The binder covers a helical stretch near the N-terminus of a DUF4258 domain-containing protein from Bacteroidota, along with neighboring strands and a short helix near the C-terminus. This surface mixes histidines, tyrosines and basic side chains with an exposed valine. The binder is an antibody Fv, numbered sequentially along each chain rather than by an antibody convention.

Target sequence: MLFEYSNHCLEQMHVRNISKQIIDSVMNKPDSIIYEKNKQQIYQKVTGQYLYRVFVNANRIPTLIKTVYKTSKISKYKTL

Starting design: VH: EVQLVESGGGLVQPGGSLRLSCAASEFTVSEYSMSWVRQAPGKGLEWVSVISREGYAYYADSVKGRFTISRDNSKNTLYLQMNSLRAEDTGVYYCARLHVGPIEYWGQGTLVTVSS VL: DIQMTQSPSSLSASVGDRVTITCQASQDILELLNWYQQKPGKAPKLLIFDADSLATGVPSRFSASGSGTDFTFTISSLQPEDIATYYCHQEFSYPGTFGQGTRLEIK

Predicted structure:
């Protein structure tokens, strides 16, 4: 799957220590996808002790990854 | 315990330079994102700069091009090189260690005064 | 830059009072907002991270909530040692901006 990273997303990945390999894993094999208005989507996957949440704009070709963060609050976001 | 000790502050004239140091203990500086945050006398907190584990550096617009964040892993020390100093750079400068984003530990600060 | 607006700028309350401070972001910052306490003459201290999570060792009288643009910080029963200035801080994008601070005093 082809996608681009926004500059904002790259900054967050660097400072929060999130690798491109983890992003690839989330995008290719998500545990869940939340669909929002205007083709905005949130890909989620638990890896280790963190839930990774990847925010994408699916209106773009290739798909644009807008931002990412990881959280230890796994149960807060795991619905369905 | 984790400790961060800043030094190198002082009185400097506008246009001058200073290098701030932050000596870390009980952890390795290269294993964490590290930041500088400043506070003008009687004012609020202002983020200045951050350096990632891989060495990517980001700066506030007000200091970009004048300040450089760096580290020396052999001395376990974070630095802020401040060039072309201005009166508005006056304040207490805090060294900070991040935990996945939030600032978890702060030093006690070092005072920089930029005045004629 | 993302602007963070705190309300109120200062407040005075009695021991035992419930204290509420709000923080508003100029754009959606998800839950990427932290709360810091700075006592006079001291460095700041992290109280709340990721909108609502207590930092280690922080008393349970402190709490917070919010997402998107509107965030709330609460002290359920004010104690004398809570005299400080409180700051919200977004880490959604750089520069990571702080609110202007809320100075809390005891009556």
């Amino acid at each position: 799957m082809l996608f681009e990273y926004s500059n904002h997303c790259l900054e967050q990945m660097h400072v929060r220590n999130i690798s491109k390999q983890i992003i690839d894993s989330v995008m290719n094999k998500p545990d869940s996808i939340i669909y929002e208005k205007n083709k905005q989507q949130i890909y989620q996957k638990v890896t280790g002790q963190y839930l990774y949440r990847v925010f994408v704009n699916a209106n773009r070709i290739p798909t644009l990854i807008k931002t990412v963060y990881k959280t230890s609050k796994i149960s807060k976001y795991k619905t369905l | 315990e984790v400790q961060l000790v800043e030094s190198g502050g002082g009185l400097v004239q506008p246009g001058g330079s200073l290098r701030l140091s932050c000596a870390a203990s009980e952890f390795t500086v290269s294993e964490y994102s590290m930041s500088w945050v400043r506070q003008a006398p009687g004012k609020g907190l202002e983020w200045v700069s951050v350096i990632s584990r891989e060495g990517y550096a980001y700066y506030a617009d007000s200091v970009k091009g004048r300040f450089t964040i760096s580290r020396d892993n052999s001395k376990n020390t974070l630095y802020l090189q401040m060039n072309s100093l201005r009166a508005e750079d006056t304040g207490v400068y805090y060294c900070a260690r991040l935990h996945v984003g939030p600032i978890e530990y702060w030093g006690q600060g070092t005072l920089v005064t930029v005045s004629s | 830059d993302i602007q963070m607006t705190q309300s109120p700028s200062s407040l005075s309350a009695s021991v035992g009072d419930r204290v509420t401070i709000t923080c508003q972001a100029s754009q959606d910052i998800l839950e990427l907002l932290n709360w810091y306490q700075q006592k006079p003459g001291k460095a700041p201290k992290l109280l709340i991270f990721d909108a609502d999570s207590l930092a280690t060792g922080v008393p349970s009288r402190f709490s917070a909530s919010g997402s998107g643009t509107d965030f709330t910080f609460t002290i359920s029963s004010l104690q004398p040692e809570d005299i400080a200035t409180y700051y919200c801080h977004q880490e959604f994008s750089y520069p990571g901006t702080f609110g202007q601070g809320t100075r809390l005093e005891i009556k």

All structures and effects on binding described here come from prediction, not laboratory measurement. Each trial mutates the parent, the best design so far, and is compared with it.

What follows from heavy-chain Y to T at position 56, in CDR-H2? The modelled interface deteriorates sharply. The tyrosine rests against target H14, whereas the threonine variant cannot be reliably placed on the target. A short, branched side chain probably cannot cover the histidine as a ring does.

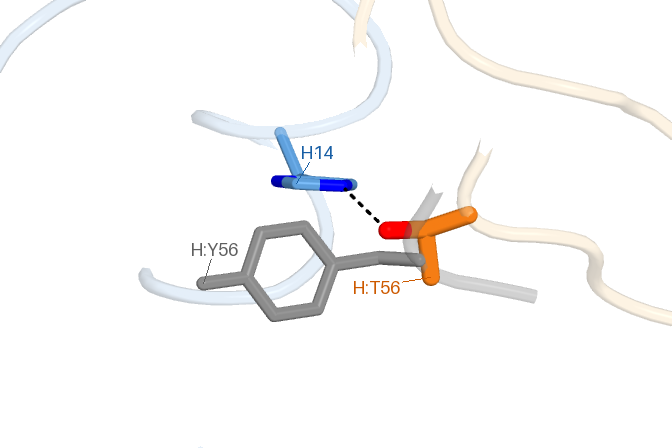
Heavy-chain Y to T at position 56 beside target H14, with the old side chain gray, the new one orange and the target blue. Only one of the repeated predictions is pictured each time, with dashes for its possible hydrogen bonds; the text counts only contacts that most of the models share.

How does heavy-chain G to Q at position 101, in CDR-H3, fare? Predicted affinity is about the same, and the parent stays. Glycine only grazes target R16, while glutamine lies against it and hydrogen-bonds to the backbone of target K70. Other contacts shift, with light-chain L32 losing its packing against R16, so gains and losses may cancel.

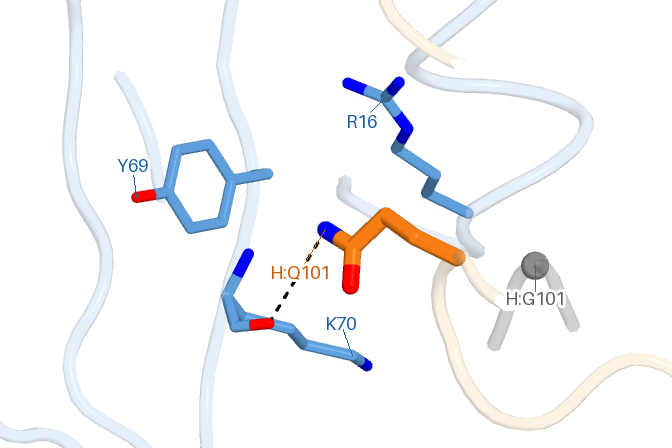
Heavy-chain G to Q at position 101, with target R16, Y69 and K70.

What about heavy-chain S to Y at position 33, in CDR-H1, together with light-chain S to E at position 93, in CDR-L3? The calculation strongly disfavors the pair. In the parent, heavy-chain S33 hydrogen-bonds to the backbone of target V15, and light-chain S93 brushes target H8 and Q12. The variant has no dependable binding geometry. Tyrosine may crowd the helix, though this trial cannot separate the mutations.

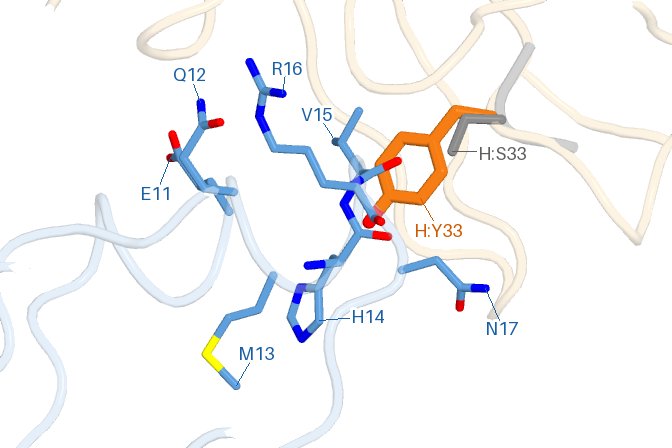
Heavy-chain S to Y at position 33, overlaid on the parent's pose near target E11 through N17.

What happens with heavy-chain Y to F at position 56 plus heavy-chain V to N at position 100? The modelled interface improves, and both mutations are carried forward. F56 still covers target H14, suggesting that the hydroxyl is dispensable. In CDR-H3, N100 keeps valine's backbone hydrogen bond to target R16 and its packing against K70, and adds a hydrogen bond to target Y50. An amide plausibly suits that polar neighbor, but neither mutation can be credited alone.

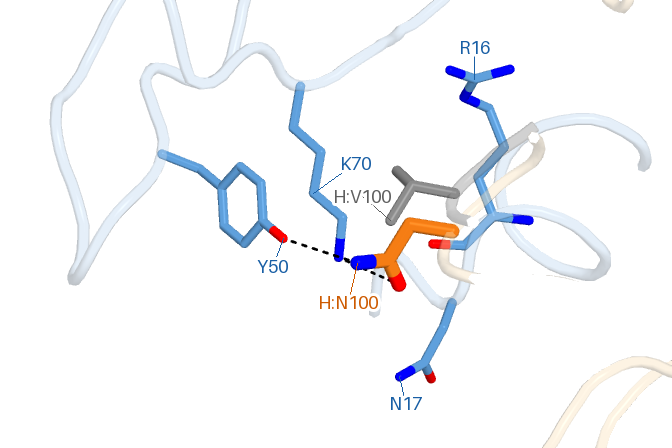
Heavy-chain V to N at position 100, with target R16, N17, Y50 and K70.

What does heavy-chain S to N at position 33 do? Predicted affinity is much lower. Both residues touch target V15 and hydrogen-bond to its backbone, so the contacts do not explain the drop. Possibly even a modestly larger side chain fits poorly here.

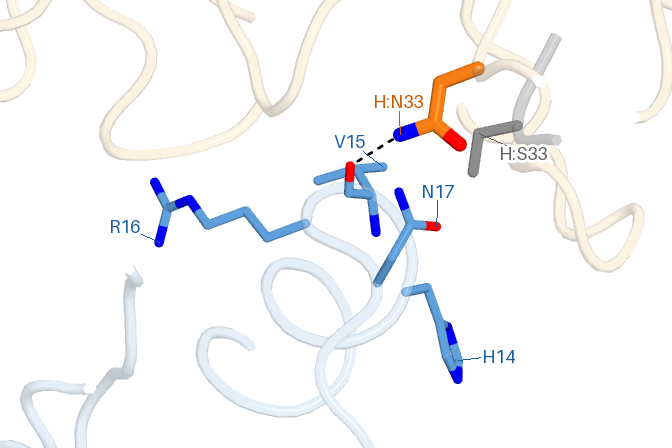
Heavy-chain S to N at position 33, beside target H14, V15, R16 and N17.

How does the design respond to heavy-chain S to H at position 33? The mutation is heavily disfavored by the calculation. Serine bonds to the backbone of target V15, but with histidine no trustworthy arrangement of the complex emerges. Taken with asparagine, this suggests there is little room against the end of the helix.

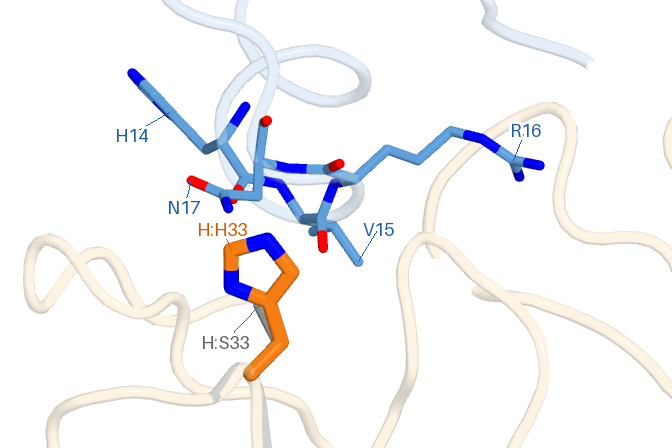
Heavy-chain S to H at position 33, overlaid on the parent's pose near target H14 through N17.

What comes of light-chain E to D at position 31, in CDR-L1? Predicted affinity is essentially unchanged, so glutamate stays. Aspartate preserves the hydrogen bond to target Y77 and gains salt bridges to target K73 and K76. Such surface charge pairs compete with water, which may be why they bring no clear advantage.

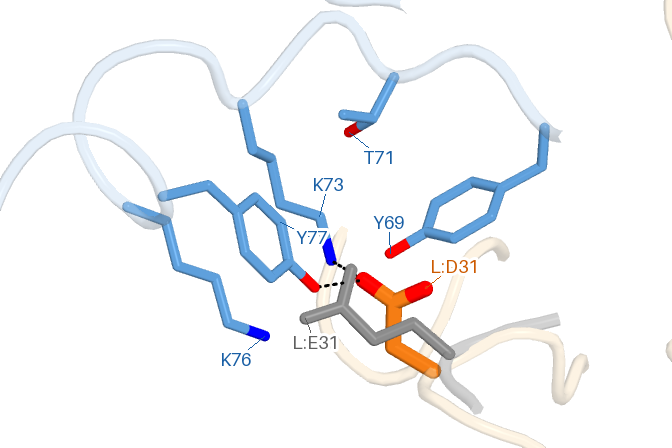
Light-chain E to D at position 31, with target Y69, K73, K76 and Y77.

What is the effect of light-chain Y to L at position 94, in CDR-L3? Predicted affinity is higher, and this variant becomes the parent. Tyrosine leans on target V15, while leucine meets both V15 and E11, although heavy-chain V50 and Y58 lose their contact with V15. A compact aliphatic side chain may fit this face of the helix better than a ring.

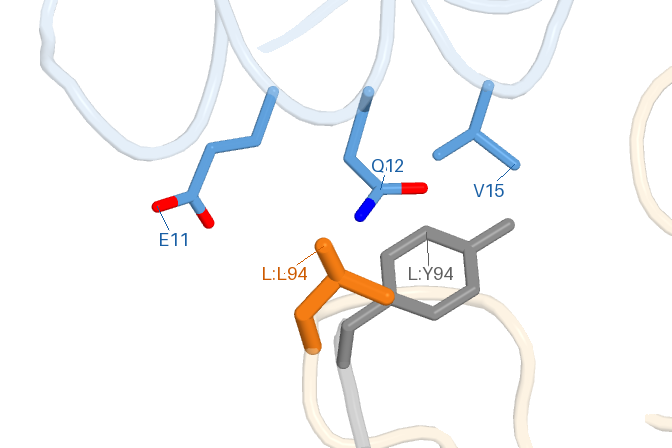
Light-chain Y to L at position 94, with target E11, Q12 and V15.

How about light-chain E to D at position 91, also in CDR-L3? The calculation favors it, and it is kept. The backbone hydrogen bond to target R16 persists, aspartate adds a salt bridge to that arginine, and heavy-chain N100 regains its own backbone bond to it. The shorter side chain may settle more easily beside R16, though this trial cannot distinguish fit from charge pairing.

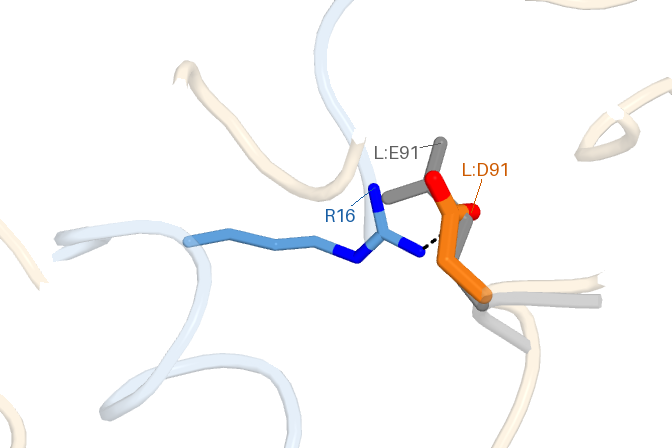
Light-chain E to D at position 91, beside target R16.

Where does heavy-chain G to Y at position 101 lead? The modelled interface deteriorates. Glycine hardly reaches target R16, while tyrosine presses against both V15 and R16. However, heavy-chain H99 loses its hydrogen bond to target Y50, and light-chain L32 comes away from R16. The ring seems to make its contacts at the expense of existing ones.

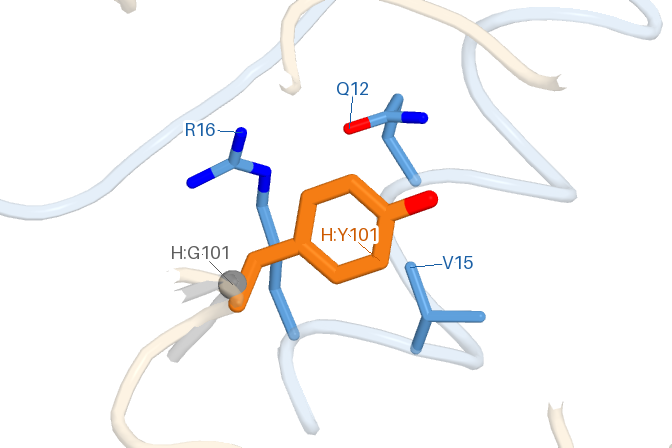
Heavy-chain G to Y at position 101, with target Q12, V15 and R16.

What results from light-chain L to N at position 32, in CDR-L1? Predicted affinity is lower. Leucine nestles against target R16 and Y69, whereas asparagine offers only a hydrogen bond to R16. Arginine has a hydrocarbon stem, and covering it along with the tyrosine ring is apparently worth more than the polar bond.

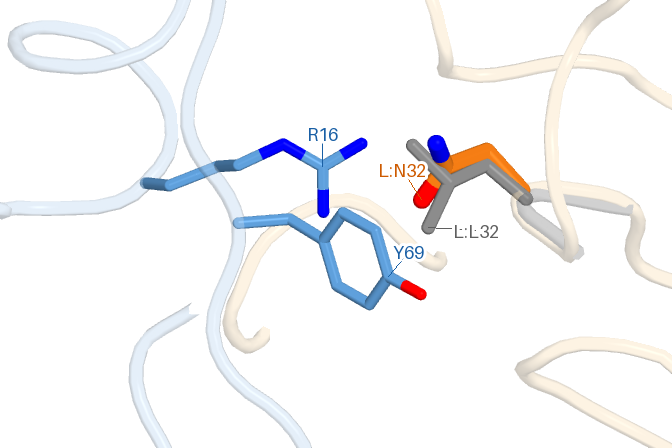
Light-chain L to N at position 32, with target R16 and Y69.

How does light-chain D to L at position 91 compare with the parent? Predicted affinity holds about level, and aspartate is retained. Leucine gives up the salt bridge to target R16 but keeps the backbone hydrogen bond and reaches target V15. The charge therefore seems replaceable by packing. Leucine and aspartate are also similarly shaped and shorter than glutamate, which may matter here.

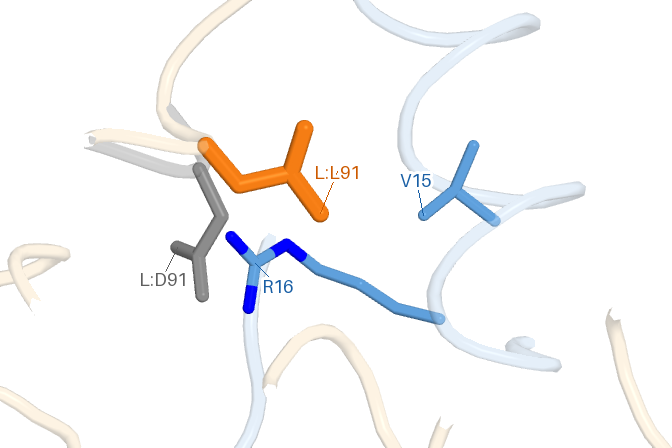
Light-chain D to L at position 91, with target V15 and R16.

What if heavy-chain G to F at position 101 is combined with light-chain E to N at position 31? The modelled interface deteriorates greatly. Phenylalanine lies against target R16, which glycine only skimmed, while heavy-chain H99 loses its hydrogen bond to target Y50 and heavy-chain N100 loses those to R16 and K70. Light-chain N31 still bonds to target Y69 and Y77, but lacks the packing against them and the salt bridges to K73 and K76 that glutamate makes in this parent. Crowding, lost charge or both could be responsible.

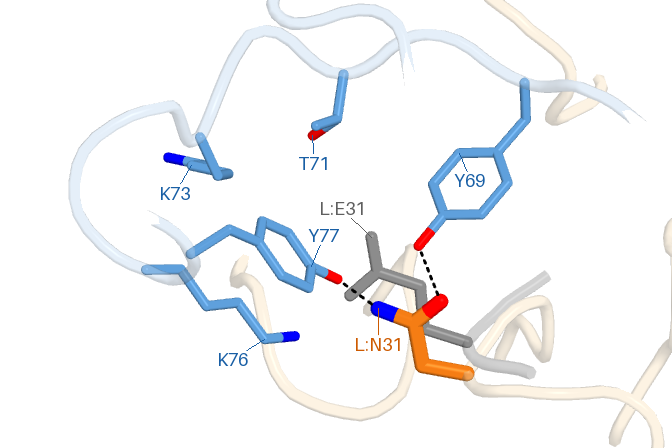
Light-chain E to N at position 31, with target Y69, K73, K76 and Y77.

What do heavy-chain F to G at position 56 and light-chain F to I at position 92 do together? Predicted affinity is far lower. Glycine gives up the ring's contact with target H14 and finds no lasting replacement. In CDR-L3, isoleucine touches target T67, losing phenylalanine's packing against H8 and its backbone hydrogen bonds to H8 and Q12. Uncovering H14 fits the earlier threonine result, but either mutation may contribute.

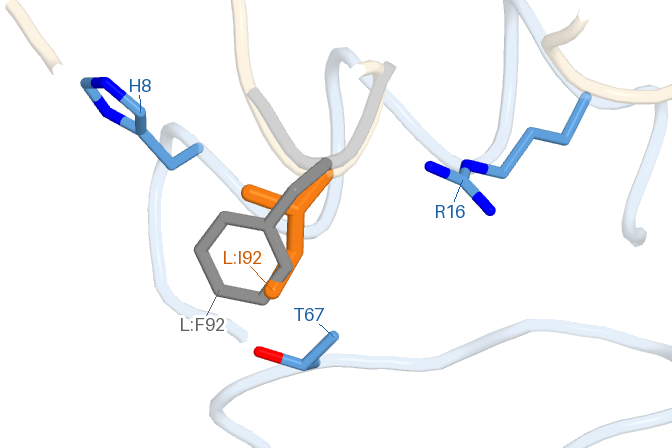
Light-chain F to I at position 92, with target H8, R16 and T67.

How does heavy-chain S to Y at position 33 fare by itself? The calculation strongly disfavors it. The parent's serine bonds to the backbone of target V15, while the variant's placement is too uncertain to assign contacts. Tyrosine is thus enough to cause a large setback without the mutation at light-chain position 93, probably through its bulk.

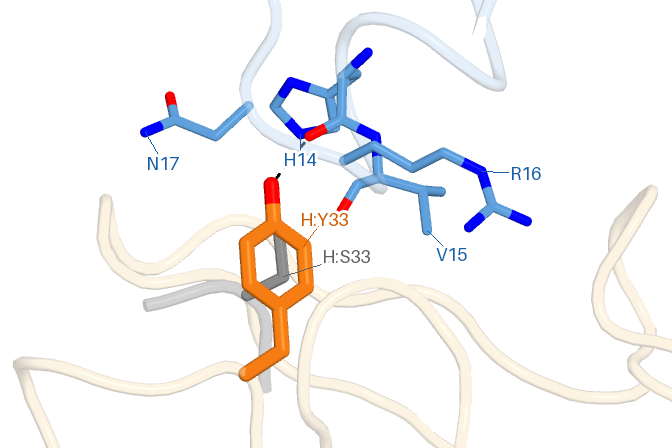
Heavy-chain S to Y at position 33, beside target H14, V15, R16 and N17.

What follows from light-chain L to Q at position 94? The modelled interface deteriorates. Leucine sits against target E11 in this parent, and glutamine meets V15 instead. Despite some new contacts elsewhere, heavy-chain hydrogen bonds to target Y50 and K70 disappear, as does the salt bridge from light-chain E31 to target K73. A flexible, polar side chain may seat the helix less well.

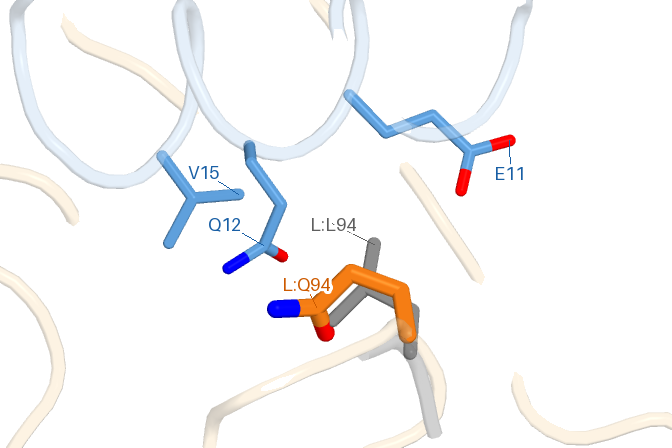
Light-chain L to Q at position 94, with target E11, Q12 and V15.

What happens with light-chain F to Q at position 92? The calculation has no clear preference, so the parent stands. Glutamine preserves the backbone hydrogen bonds to target H8 and Q12 and trades ring packing against H8 for a hydrogen bond to it. The backbone's placement may matter more here than aromatic character.

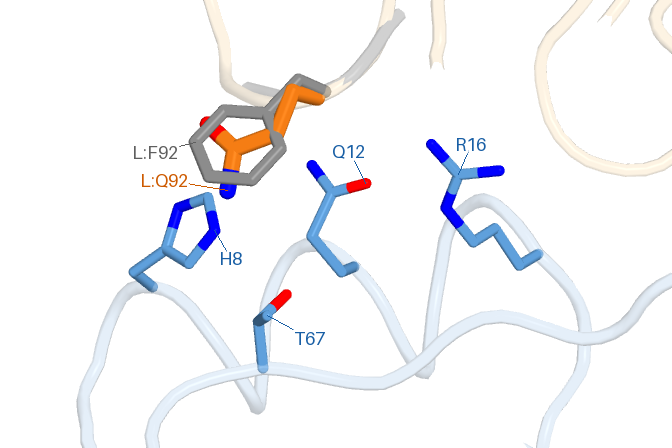
Light-chain F to Q at position 92, with target H8, Q12, R16 and T67.

The best design overall carries heavy-chain Y to F at position 56 and V to N at position 100, with light-chain E to D at position 91 and Y to L at position 94. The calculation strongly favors it over the starting design, and its interface is predicted with confidence.

Final design: VH: EVQLVESGGGLVQPGGSLRLSCAASEFTVSEYSMSWVRQAPGKGLEWVSVISREGFAYYADSVKGRFTISRDNSKNTLYLQMNSLRAEDTGVYYCARLHNGPIEYWGQGTLVTVSS VL: DIQMTQSPSSLSASVGDRVTITCQASQDILELLNWYQQKPGKAPKLLIFDADSLATGVPSRFSASGSGTDFTFTISSLQPEDIATYYCHQDFSLPGTFGQGTRLEIK

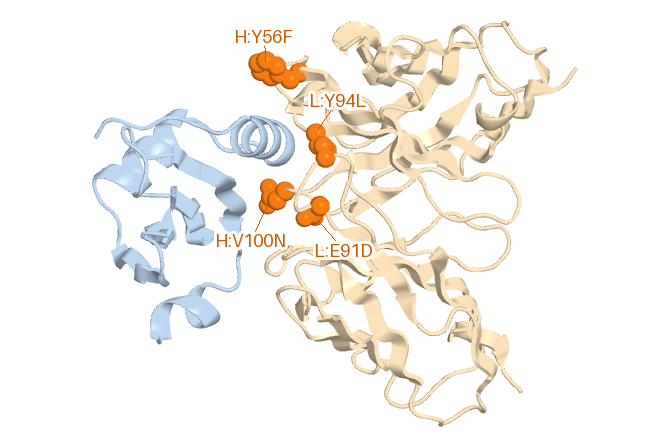
The whole final complex, with the target pale blue, the binder pale orange and side chains that differ from the start as orange spheres.

Along the target's N-terminal helix, the predictions favor a small serine at heavy-chain position 33 against the V15 backbone, an aromatic ring at heavy-chain position 56 over H14, and leucine at light-chain position 94 beside E11. Light-chain position 92 can be phenylalanine or glutamine, both of which keep the backbone bonds to target H8 and Q12.

Around target R16, they favor a nonpolar leucine at light-chain position 32 and either aspartate or leucine at light-chain position 91. Asparagine at heavy-chain position 100 supplies hydrogen bonds to target Y50 and K70, although it was favored only as part of a pair. Either acidic residue suits light-chain position 31, facing target K73, K76 and Y77.

The predictions argue against enlarging heavy-chain S33, removing the ring at heavy-chain position 56, adding a ring at heavy-chain position 101, or replacing light-chain L32 or L94 with an amide side chain. On this surface, they tend to favor a close fit that preserves neighboring interactions over bulk that simply adds contact.